Scientist: This site on a type II toxin-antitoxin system RelE/ParE family toxin from Lactobacillaceae mixes exposed hydrophobic side chains with charges of both signs. How does a minibinder cover the greasy parts while satisfying the polar ones?

The target sequence is: MVYEVVPSNQVRRYLKKLKERPLKQTFVTIIYDLIANTPTAGNQKKGDLAGIYVRSFKYKGTQYRIAYTITTQRLVLLLIAGTHENFYQQLRSYLSENHTLSN

The starting design, of 87 residues, is: SKEEQLEALYLELKKAMKKADPEVTDKTARILFNAVKGIKTDSQAQNFYLFLEGFFGGDDEESKKKLAKLIKKVKKIRKKVKKVLAQ

Predicted structure:
Amino acid sequence: MVYEVVPSNQVRRYLKKLKERPLKQTFVTIIYDLIANTPTAGNQKKGDLAGIYVRSFKYKGTQYRIAYTITTQRLVLLLIAGTHENFYQQLRSYLSENHTLSN
Amino acid sequence: SKEEQLEALYLELKKAMKKADPEVTDKTARILFNAVKGIKTDSQAQNFYLFLEGFFGGDDEESKKKLAKLIKKVKKIRKKVKKVLAQ
């Protein structure tokens, strides 16, 4: 039921650089309340992003997104987090640089 | 009771988190405590500590000291939670 969460270095650094404490706390809710408990409720992407889920939320009028994958061992890999602007370009760049799709 | 022991451990965790960041809400502390209750392996624990480093961490020496203290307390609280759940 509850999935293990494994944050990428990008997600850890992104959260660390955030200055607004309520935004950090909203990320905790999204990651450990929503994604960890119901990871398949995220928006499942298609095409070149097949197998990736995205969860979004608004904070003070800005939309934020978290991309993740679900493994067969009830594990969620958090890939990137950020705002909606250029999010999918950043996601594609992350995937290209990390070569995570080979298996 | 088991429930009373877990609530006391939640309050202990919340106090430790508020020392690291006074703006941590009760909701956040509860969510993170529920995550601690769900840790079954040392690998899961390490991933949780890595998440806390992102959430509570900063680049300055004071933030690093606060985080180290918090992680140490979270490890102790996790041990107590495991004992209570094993009753």
């Amino acid at each position: 039921m509850v999935y293990e969460v494994v944050p990428s270095n990008q997600v850890r650094r992104y959260l660390k650089k955030l200055k607004e404490r309520p935004l950090k706390q909203t990320f905790v809710t999204i990651i450990y309340d929503l994604i960890a408990n119901t990871p398949t409720a995220g928006n499942q992407k298609k095409g070149d992003l097949a197998g990736i889920y995205v969860r979004s939320f608004k904070y003070k009028g800005t939309q934020y997104r978290i991309a993740y994958t679900i493994t067969t061992q009830r594990l969620v890999l958090l890939l990137i987090a950020g705002t909606h602007e250029n999010f999918y370009q950043q996601l594609r760049s992350y995937l290209s640089e990390n070569h995570t799709l080979s298996n | 009771s088991k429930e009373e022991q877990l609530e006391a451990l939640y309050l202990e965790l919340k106090k430790a988190m508020k020392k690291a960041d006074p703006e941590v809400t009760d909701k956040t502390a509860r969510i993170l405590f529920n995550a601690v209750k769900g840790i079954k392996t040392d690998s899961q624990a390490q991933n949780f500590y890595l998440f806390l480093e992102g959430f509570f961490g900063g680049d300055d020496e004071e933030s690093k000291k606060k985080l180290a203290k918090l992680i140490k307390k979270v490890k102790k609280i996790r041990k107590k939670v495991k004992k209570v759940l094993a009753q």

Colleague: Every structure and outcome here comes from computation, and none from measurement. Initially, the binder's helices 2 and 3 lie against the target helix bearing Q25, V28 and Y32. Helix 3 also reaches the target's E4 and V6 on a strand, and its R12, L15 and K16 on another helix. Acidic binder loop residues pair with the target's R21 and K16. Each mutant is compared with the working design, the best one so far.

Scientist: What does the substitution A35->M do in binder helix 2?

Colleague: It underperforms in silico, so alanine stays. Both side chains rest against the target's Y32, and methionine finds no new partner. The binder's G54 gains a backbone hydrogen bond to target K24, but its T28 and L32 leave target V28, and its N47 loses a hydrogen bond to target E4. The extra length may disturb how the helix sits.

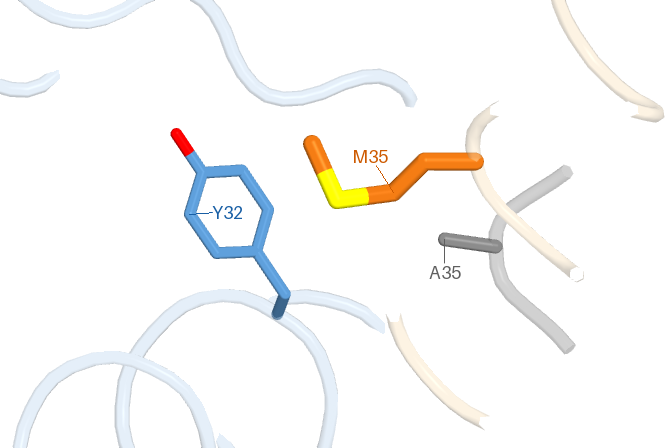
A35->M beside target Y32, with the old side chain in gray, the new one in orange and target residues in blue. Dashes in these pictures mark polar contacts in a single prediction; the text goes by what most predictions agree on, which may be fewer bonds.

Scientist: And G54->A, in helix 3?

Colleague: This is predicted to improve binding, and it enters the working design. Glycine made a backbone hydrogen bond with the target's K16, whereas alanine packs against the target's R12. Arginine's hydrocarbon stem suits a methyl group, and alanine also favors helices more than glycine does. Either could account for the gain.

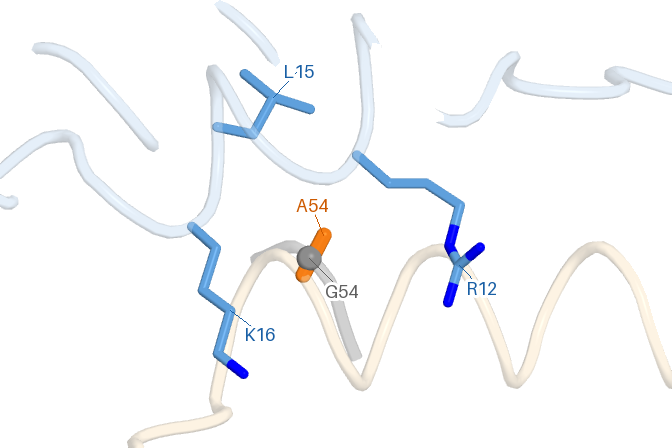
G54->A with target R12, L15 and K16.

Scientist: How does N47->I fare in the same helix?

Colleague: It is inferior by the score, and asparagine remains. Isoleucine preserves the contact with the target's V6 but cannot hydrogen-bond to its E4, and the binder's T28 slips off target V28. A polar side chain may be better suited to this partly charged strand.

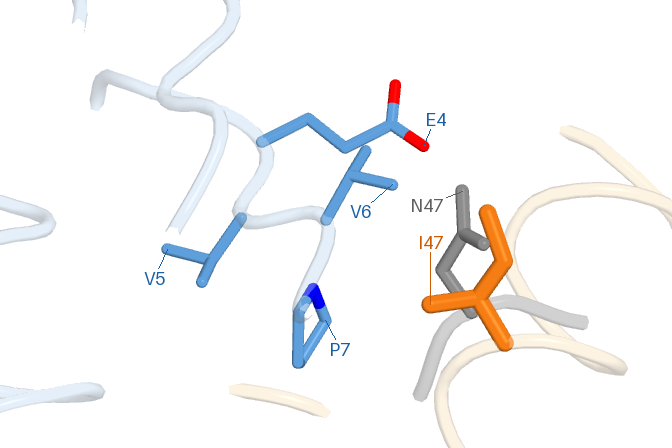
N47->I with target E4, V5, V6 and P7.

Scientist: What about F55->Y, also in helix 3?

Colleague: Predicted binding is about unchanged, so phenylalanine is kept. Tyrosine still lies against the target's K24, Q25 and V28 and retains the backbone hydrogen bond to K24, though it gives up packing and a backbone hydrogen bond with target R21. The hydroxyl seems tolerated without finding a partner.

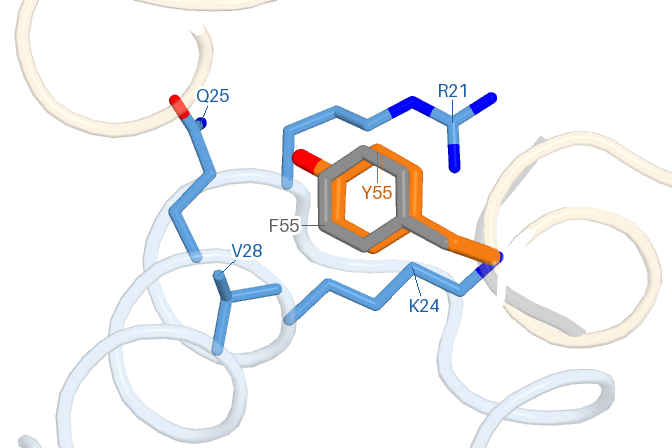
F55->Y with target R21, K24, Q25 and V28.

Scientist: Suppose the loop before helix 2 takes E23->R.

Colleague: That is predicted to diminish binding and is dropped. Like glutamate, arginine touches the target's R21 and makes a backbone hydrogen bond to its Q25. However, it brings a positive charge close to R21, so repulsion is the likely cost.

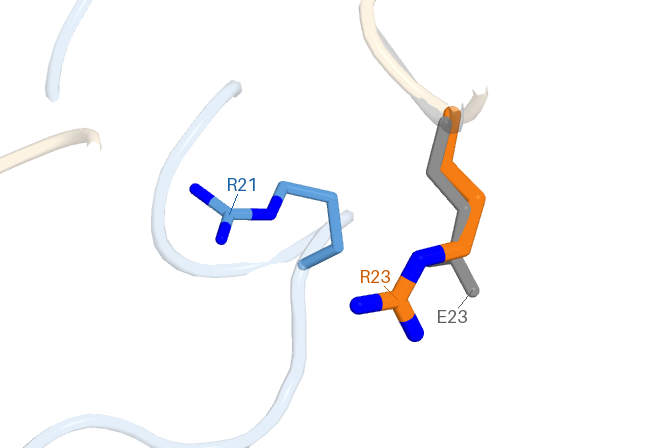
E23->R beside target R21.

Scientist: What happens with I31->R in binder helix 2?

Colleague: The mutant underperforms by a wide margin in silico, and isoleucine stays. Isoleucine covers the target's V28, T29, Y32 and D33. Arginine keeps T29 and forms a salt bridge with D33 but abandons V28 and Y32, while the binder's F48 also loses Y32. An exposed ion pair is apparently poor compensation for that hydrophobic packing.

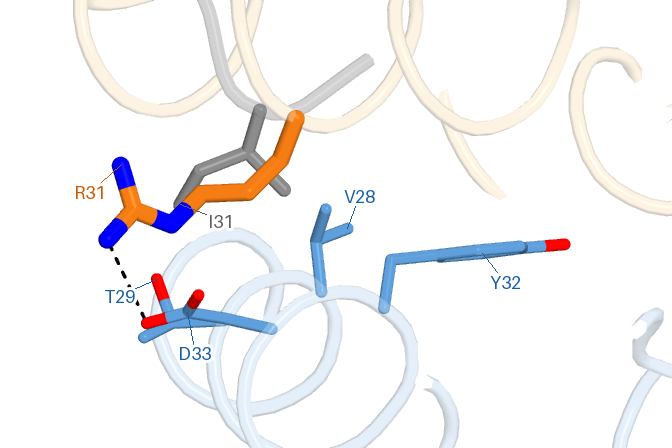
I31->R with target V28, T29, Y32 and D33.

Scientist: And Q44->Y, in helix 3?

Colleague: It outperforms the working design in silico and is carried forward. Glutamine packed only against the target's E4, while tyrosine spans both E4 and L75. The binder's K40 gains a backbone hydrogen bond to E4 as its N47 loses a hydrogen bond to that residue. The broad ring probably helps by covering the leucine.

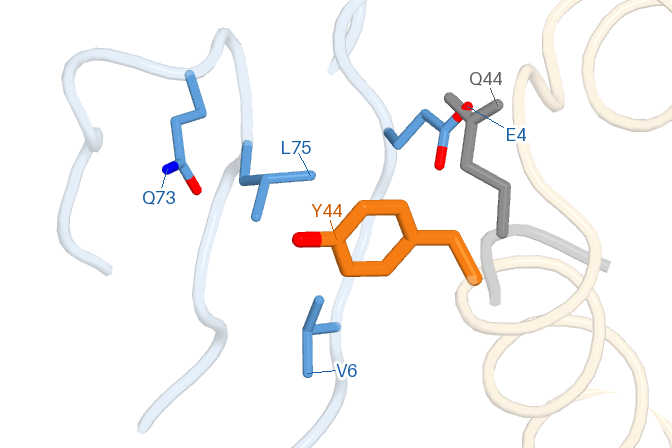
Q44->Y with target E4, V6, Q73 and L75.

Scientist: Does T25->N, in the loop before helix 2, change anything?

Colleague: By the score it is essentially level, so threonine remains. Either residue hydrogen-bonds to the target's Q25 through both backbone and side chain, which suggests that small polar residues can share this job. A salt bridge also appears between binder E53 and target R12, with no net benefit.

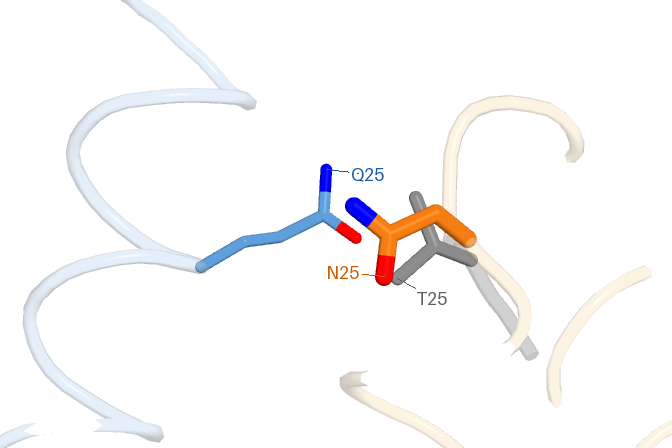
T25->N beside target Q25.

Scientist: How does A35->M behave now that A54 and Y44 are present?

Colleague: It is predicted to impair binding here too, and alanine is retained. Methionine again touches only the target's Y32. The binder's Y44 gains a hydrogen bond to the backbone of target V5, but binder T28, I31 and K40 lose contacts with target V28, D33 and E4, respectively. Together, the results suggest little room for a long side chain.

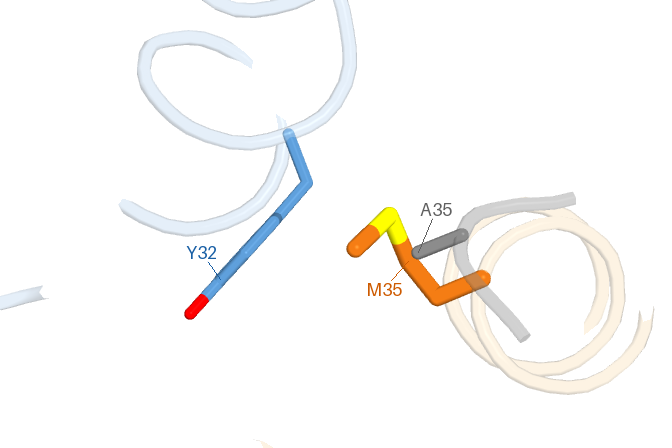
A35->M beside target Y32, in the design carrying A54 and Y44.

Scientist: What comes of L32->F in helix 2?

Colleague: This mutant is superior by the score and becomes the working design. Phenylalanine packs against the target's V28 just as leucine did, while the binder's T28 loses its contact there. The ring may fill the space more snugly, but the contacts alone do not explain the gain.

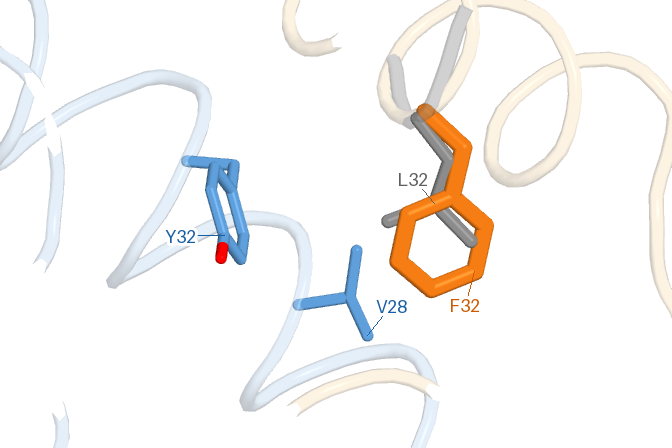
L32->F with target V28 and Y32.

Scientist: And G58->D, in the loop after helix 3?

Colleague: It makes little difference to predicted binding, so glycine stays. Glycine only grazes the target's K16, whereas aspartate forms a salt bridge with its R21, and binder N47 picks up target P7. The binder's D21 already pairs with R21, so another acid may have little to add.

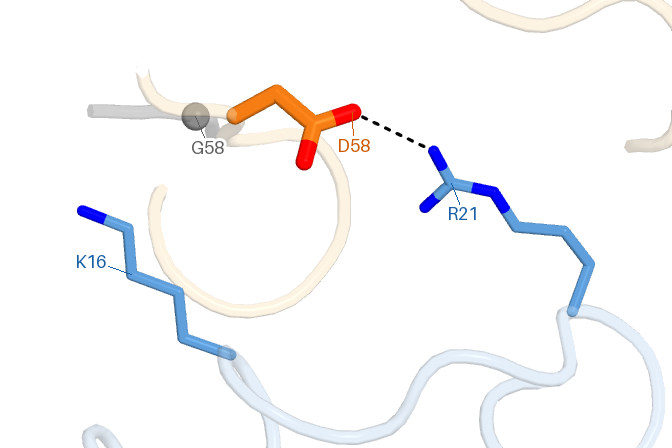
G58->D with target K16 and R21.

Scientist: What if helix 3 takes Y44->E?

Colleague: Binding is predicted to diminish, and tyrosine is kept. In the current model, tyrosine packs against the target's E4 and L75 and hydrogen-bonds to its Q73. Glutamate retains only E4, placing like charges together. The binder's N47 regains its hydrogen bond to E4, but its K40 loses hold of that residue. Repulsion and lost coverage probably both contribute.

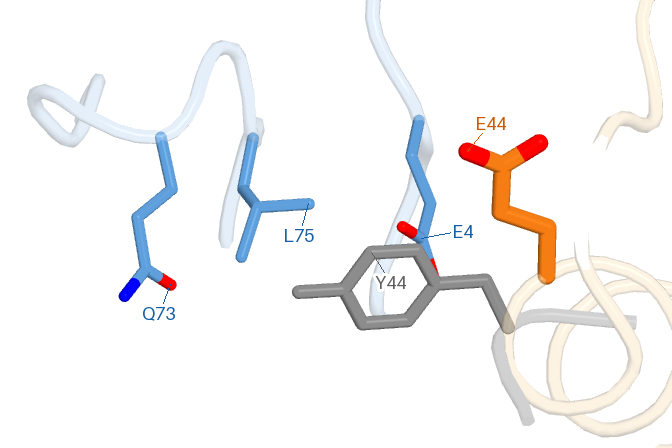
Y44->E with target E4, Q73 and L75.

Scientist: How about F32->W in helix 2?

Colleague: It is far inferior by the score, so phenylalanine remains. Tryptophan keeps the target's V28 and adds its Y32, but the surroundings rearrange. The binder's F51 leaves V28 for target V5 and L78, its F55 loses target Q25, and its K40 stops packing on target E4. Binder T28 does regain V28, yet the larger ring seems to crowd its neighbors out of position.

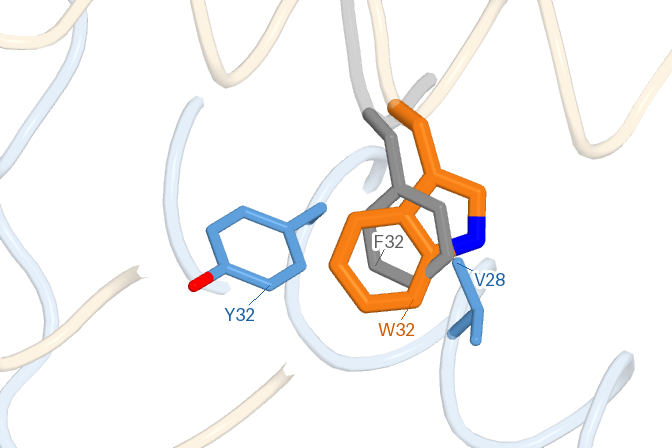
F32->W with target V28 and Y32.

Scientist: What is the result of F51->Y in helix 3?

Colleague: The substitution is predicted to impair binding severely and is discarded. Phenylalanine sits among the target's L15, V28, I31 and Y32. Tyrosine loses V28 and extends toward target V5, P7 and L78, while binder F48 and K40 come away from target Y32 and E4. New contacts from binder E53 and A54 do not compensate. Plausibly, this hydrophobic pocket cannot accommodate a hydroxyl without shifting the ring.

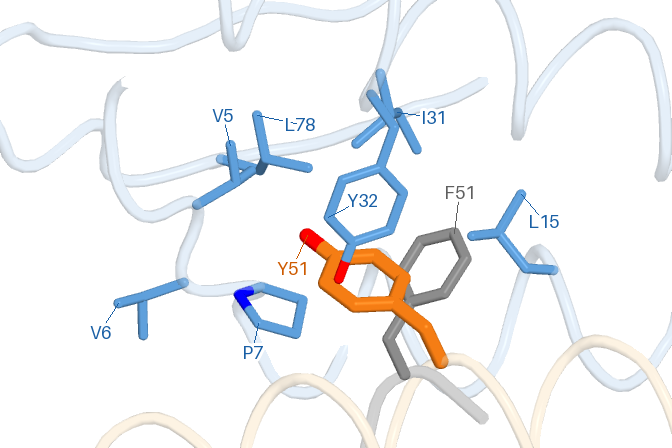
F51->Y with target V5, V6, P7, L15, I31, Y32 and L78.

Scientist: And F55->W, a turn further along?

Colleague: In silico it underperforms heavily, and phenylalanine stays. Tryptophan holds on to the target's K24 and V28 but loses its Q25, which binder T25 now packs against. The binder's F51, I31 and K40 lose packing with target V28, D33 and E4, respectively. Since tyrosine was tolerated, the wider double ring is the likely problem.

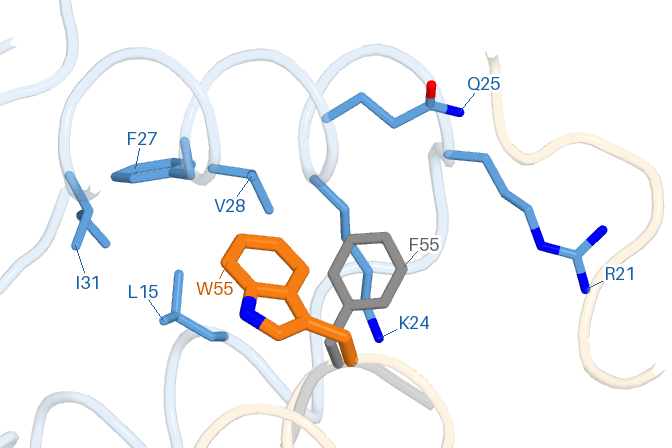
F55->W with target L15, R21, K24, Q25, F27, V28 and I31.

Scientist: Where does N47->L, in helix 3, come out?

Colleague: It is predicted to diminish binding sharply, so asparagine is retained. Asparagine packs against the target's V6, which leucine scarcely reaches, although binder F55 gains target L15. Isoleucine also fell short, hinting that this position prefers a compact polar residue. Still, the contacts do not explain so large a loss.

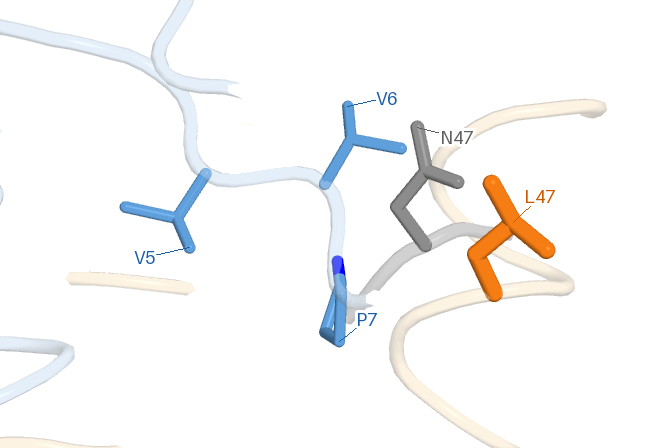
N47->L with target V5, V6 and P7.

Scientist: What about V24->I, in the loop before helix 2?

Colleague: The mutant performs about equally in silico, and valine remains. Both side chains merely brush the target's Q25, so the added carbon has little to engage. Binder T28 recovers its contact with target V28, to no evident advantage.

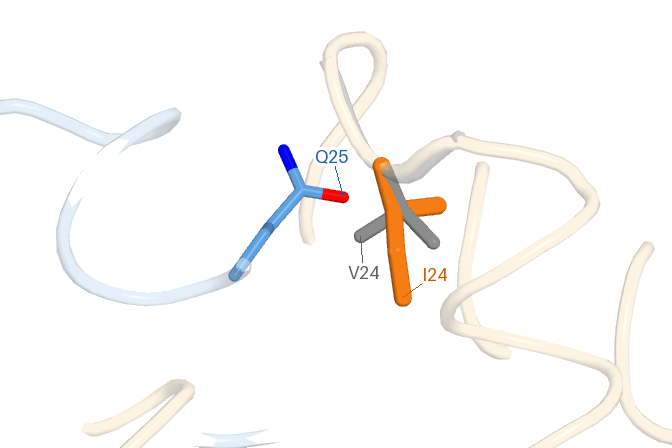
V24->I beside target Q25.

Scientist: And T28->S in helix 2?

Colleague: A large impairment of binding is predicted, so threonine stays. Threonine both hydrogen-bonds to the target's Q25 and packs against it. Serine hardly touches it, and the binder's I31 loses target V28. Threonine's methyl group may supply packing while holding the hydroxyl in position.

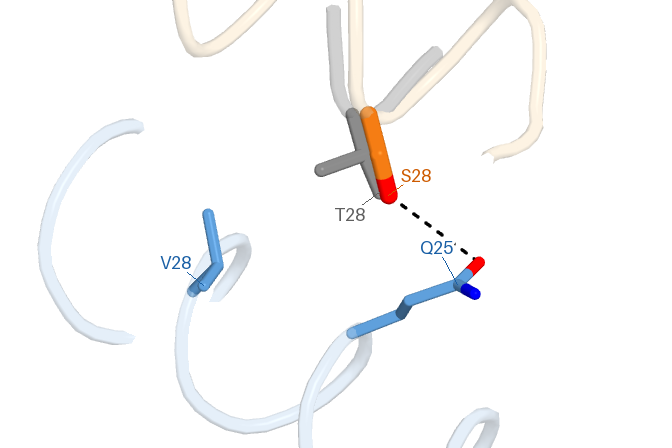
T28->S with target Q25 and V28.

Scientist: What does F51->L do in helix 3?

Colleague: By the score it is inferior, and phenylalanine is kept. Leucine retains the target's Y32 and picks up V5 and P7, but loses L15, V28 and I31. Binder K40 also stops packing on target E4. Like tyrosine, leucine fails to hold V28, suggesting that the pocket selects for shape as well as hydrophobicity.

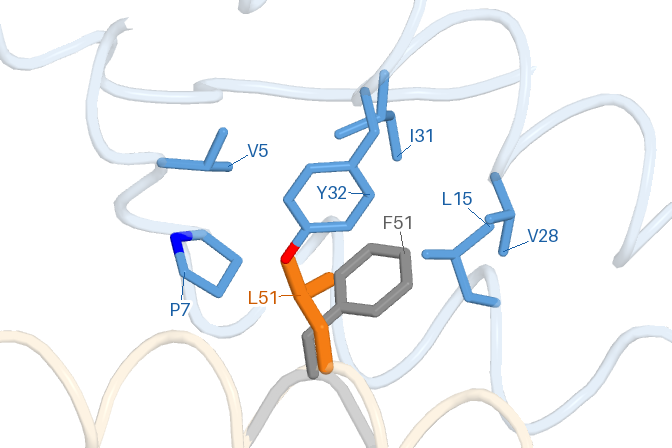
F51->L with target V5, P7, L15, V28, I31 and Y32.

Scientist: Which design is best overall?

Colleague: The one carrying G54->A, Q44->Y and L32->F. It far outperforms the starting design in silico, and its interface is predicted with confidence.

Its sequence is: SKEEQLEALYLELKKAMKKADPEVTDKTARIFFNAVKGIKTDSYAQNFYLFLEAFFGGDDEESKKKLAKLIKKVKKIRKKVKKVLAQ

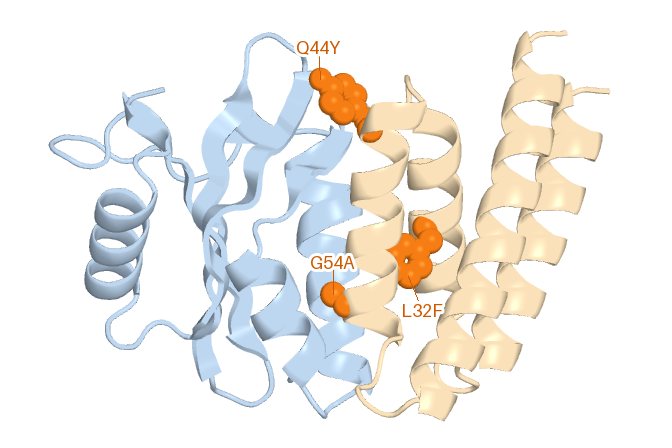
The final complex, with the target in pale blue, the binder in pale orange and side chains that differ from the start as orange spheres.

Scientist: So what does this target want from a binder?

Colleague: The predictions favor closely fitted hydrophobic side chains around the target's V28 and Y32. On the binder, that means isoleucine at 31, phenylalanine at 32 and 51, phenylalanine or tyrosine at 55, and a small alanine at 35, with F48 also resting on target Y32. Toward the edges, they favor tyrosine at 44 over the target's E4 and L75, asparagine at 47 beside its V6, and alanine at 54 against its R12.

The target's Q25 is best served by threonine at binder position 28, with threonine or asparagine at 25. The binder's acidic D21, E23 and D59 complement the target's R21 and K16.

The predictions argue against like charges near the target's R21 or E4, and against trading core packing for a salt bridge. At the binder's own positions, they disfavor tryptophan at 32 or 55, methionine at 35, leucine or isoleucine at 47, serine at 28, and tyrosine or leucine at 51. A new contact appears to be worth little if it pulls the binder's I31 or F51 away from the target's V28.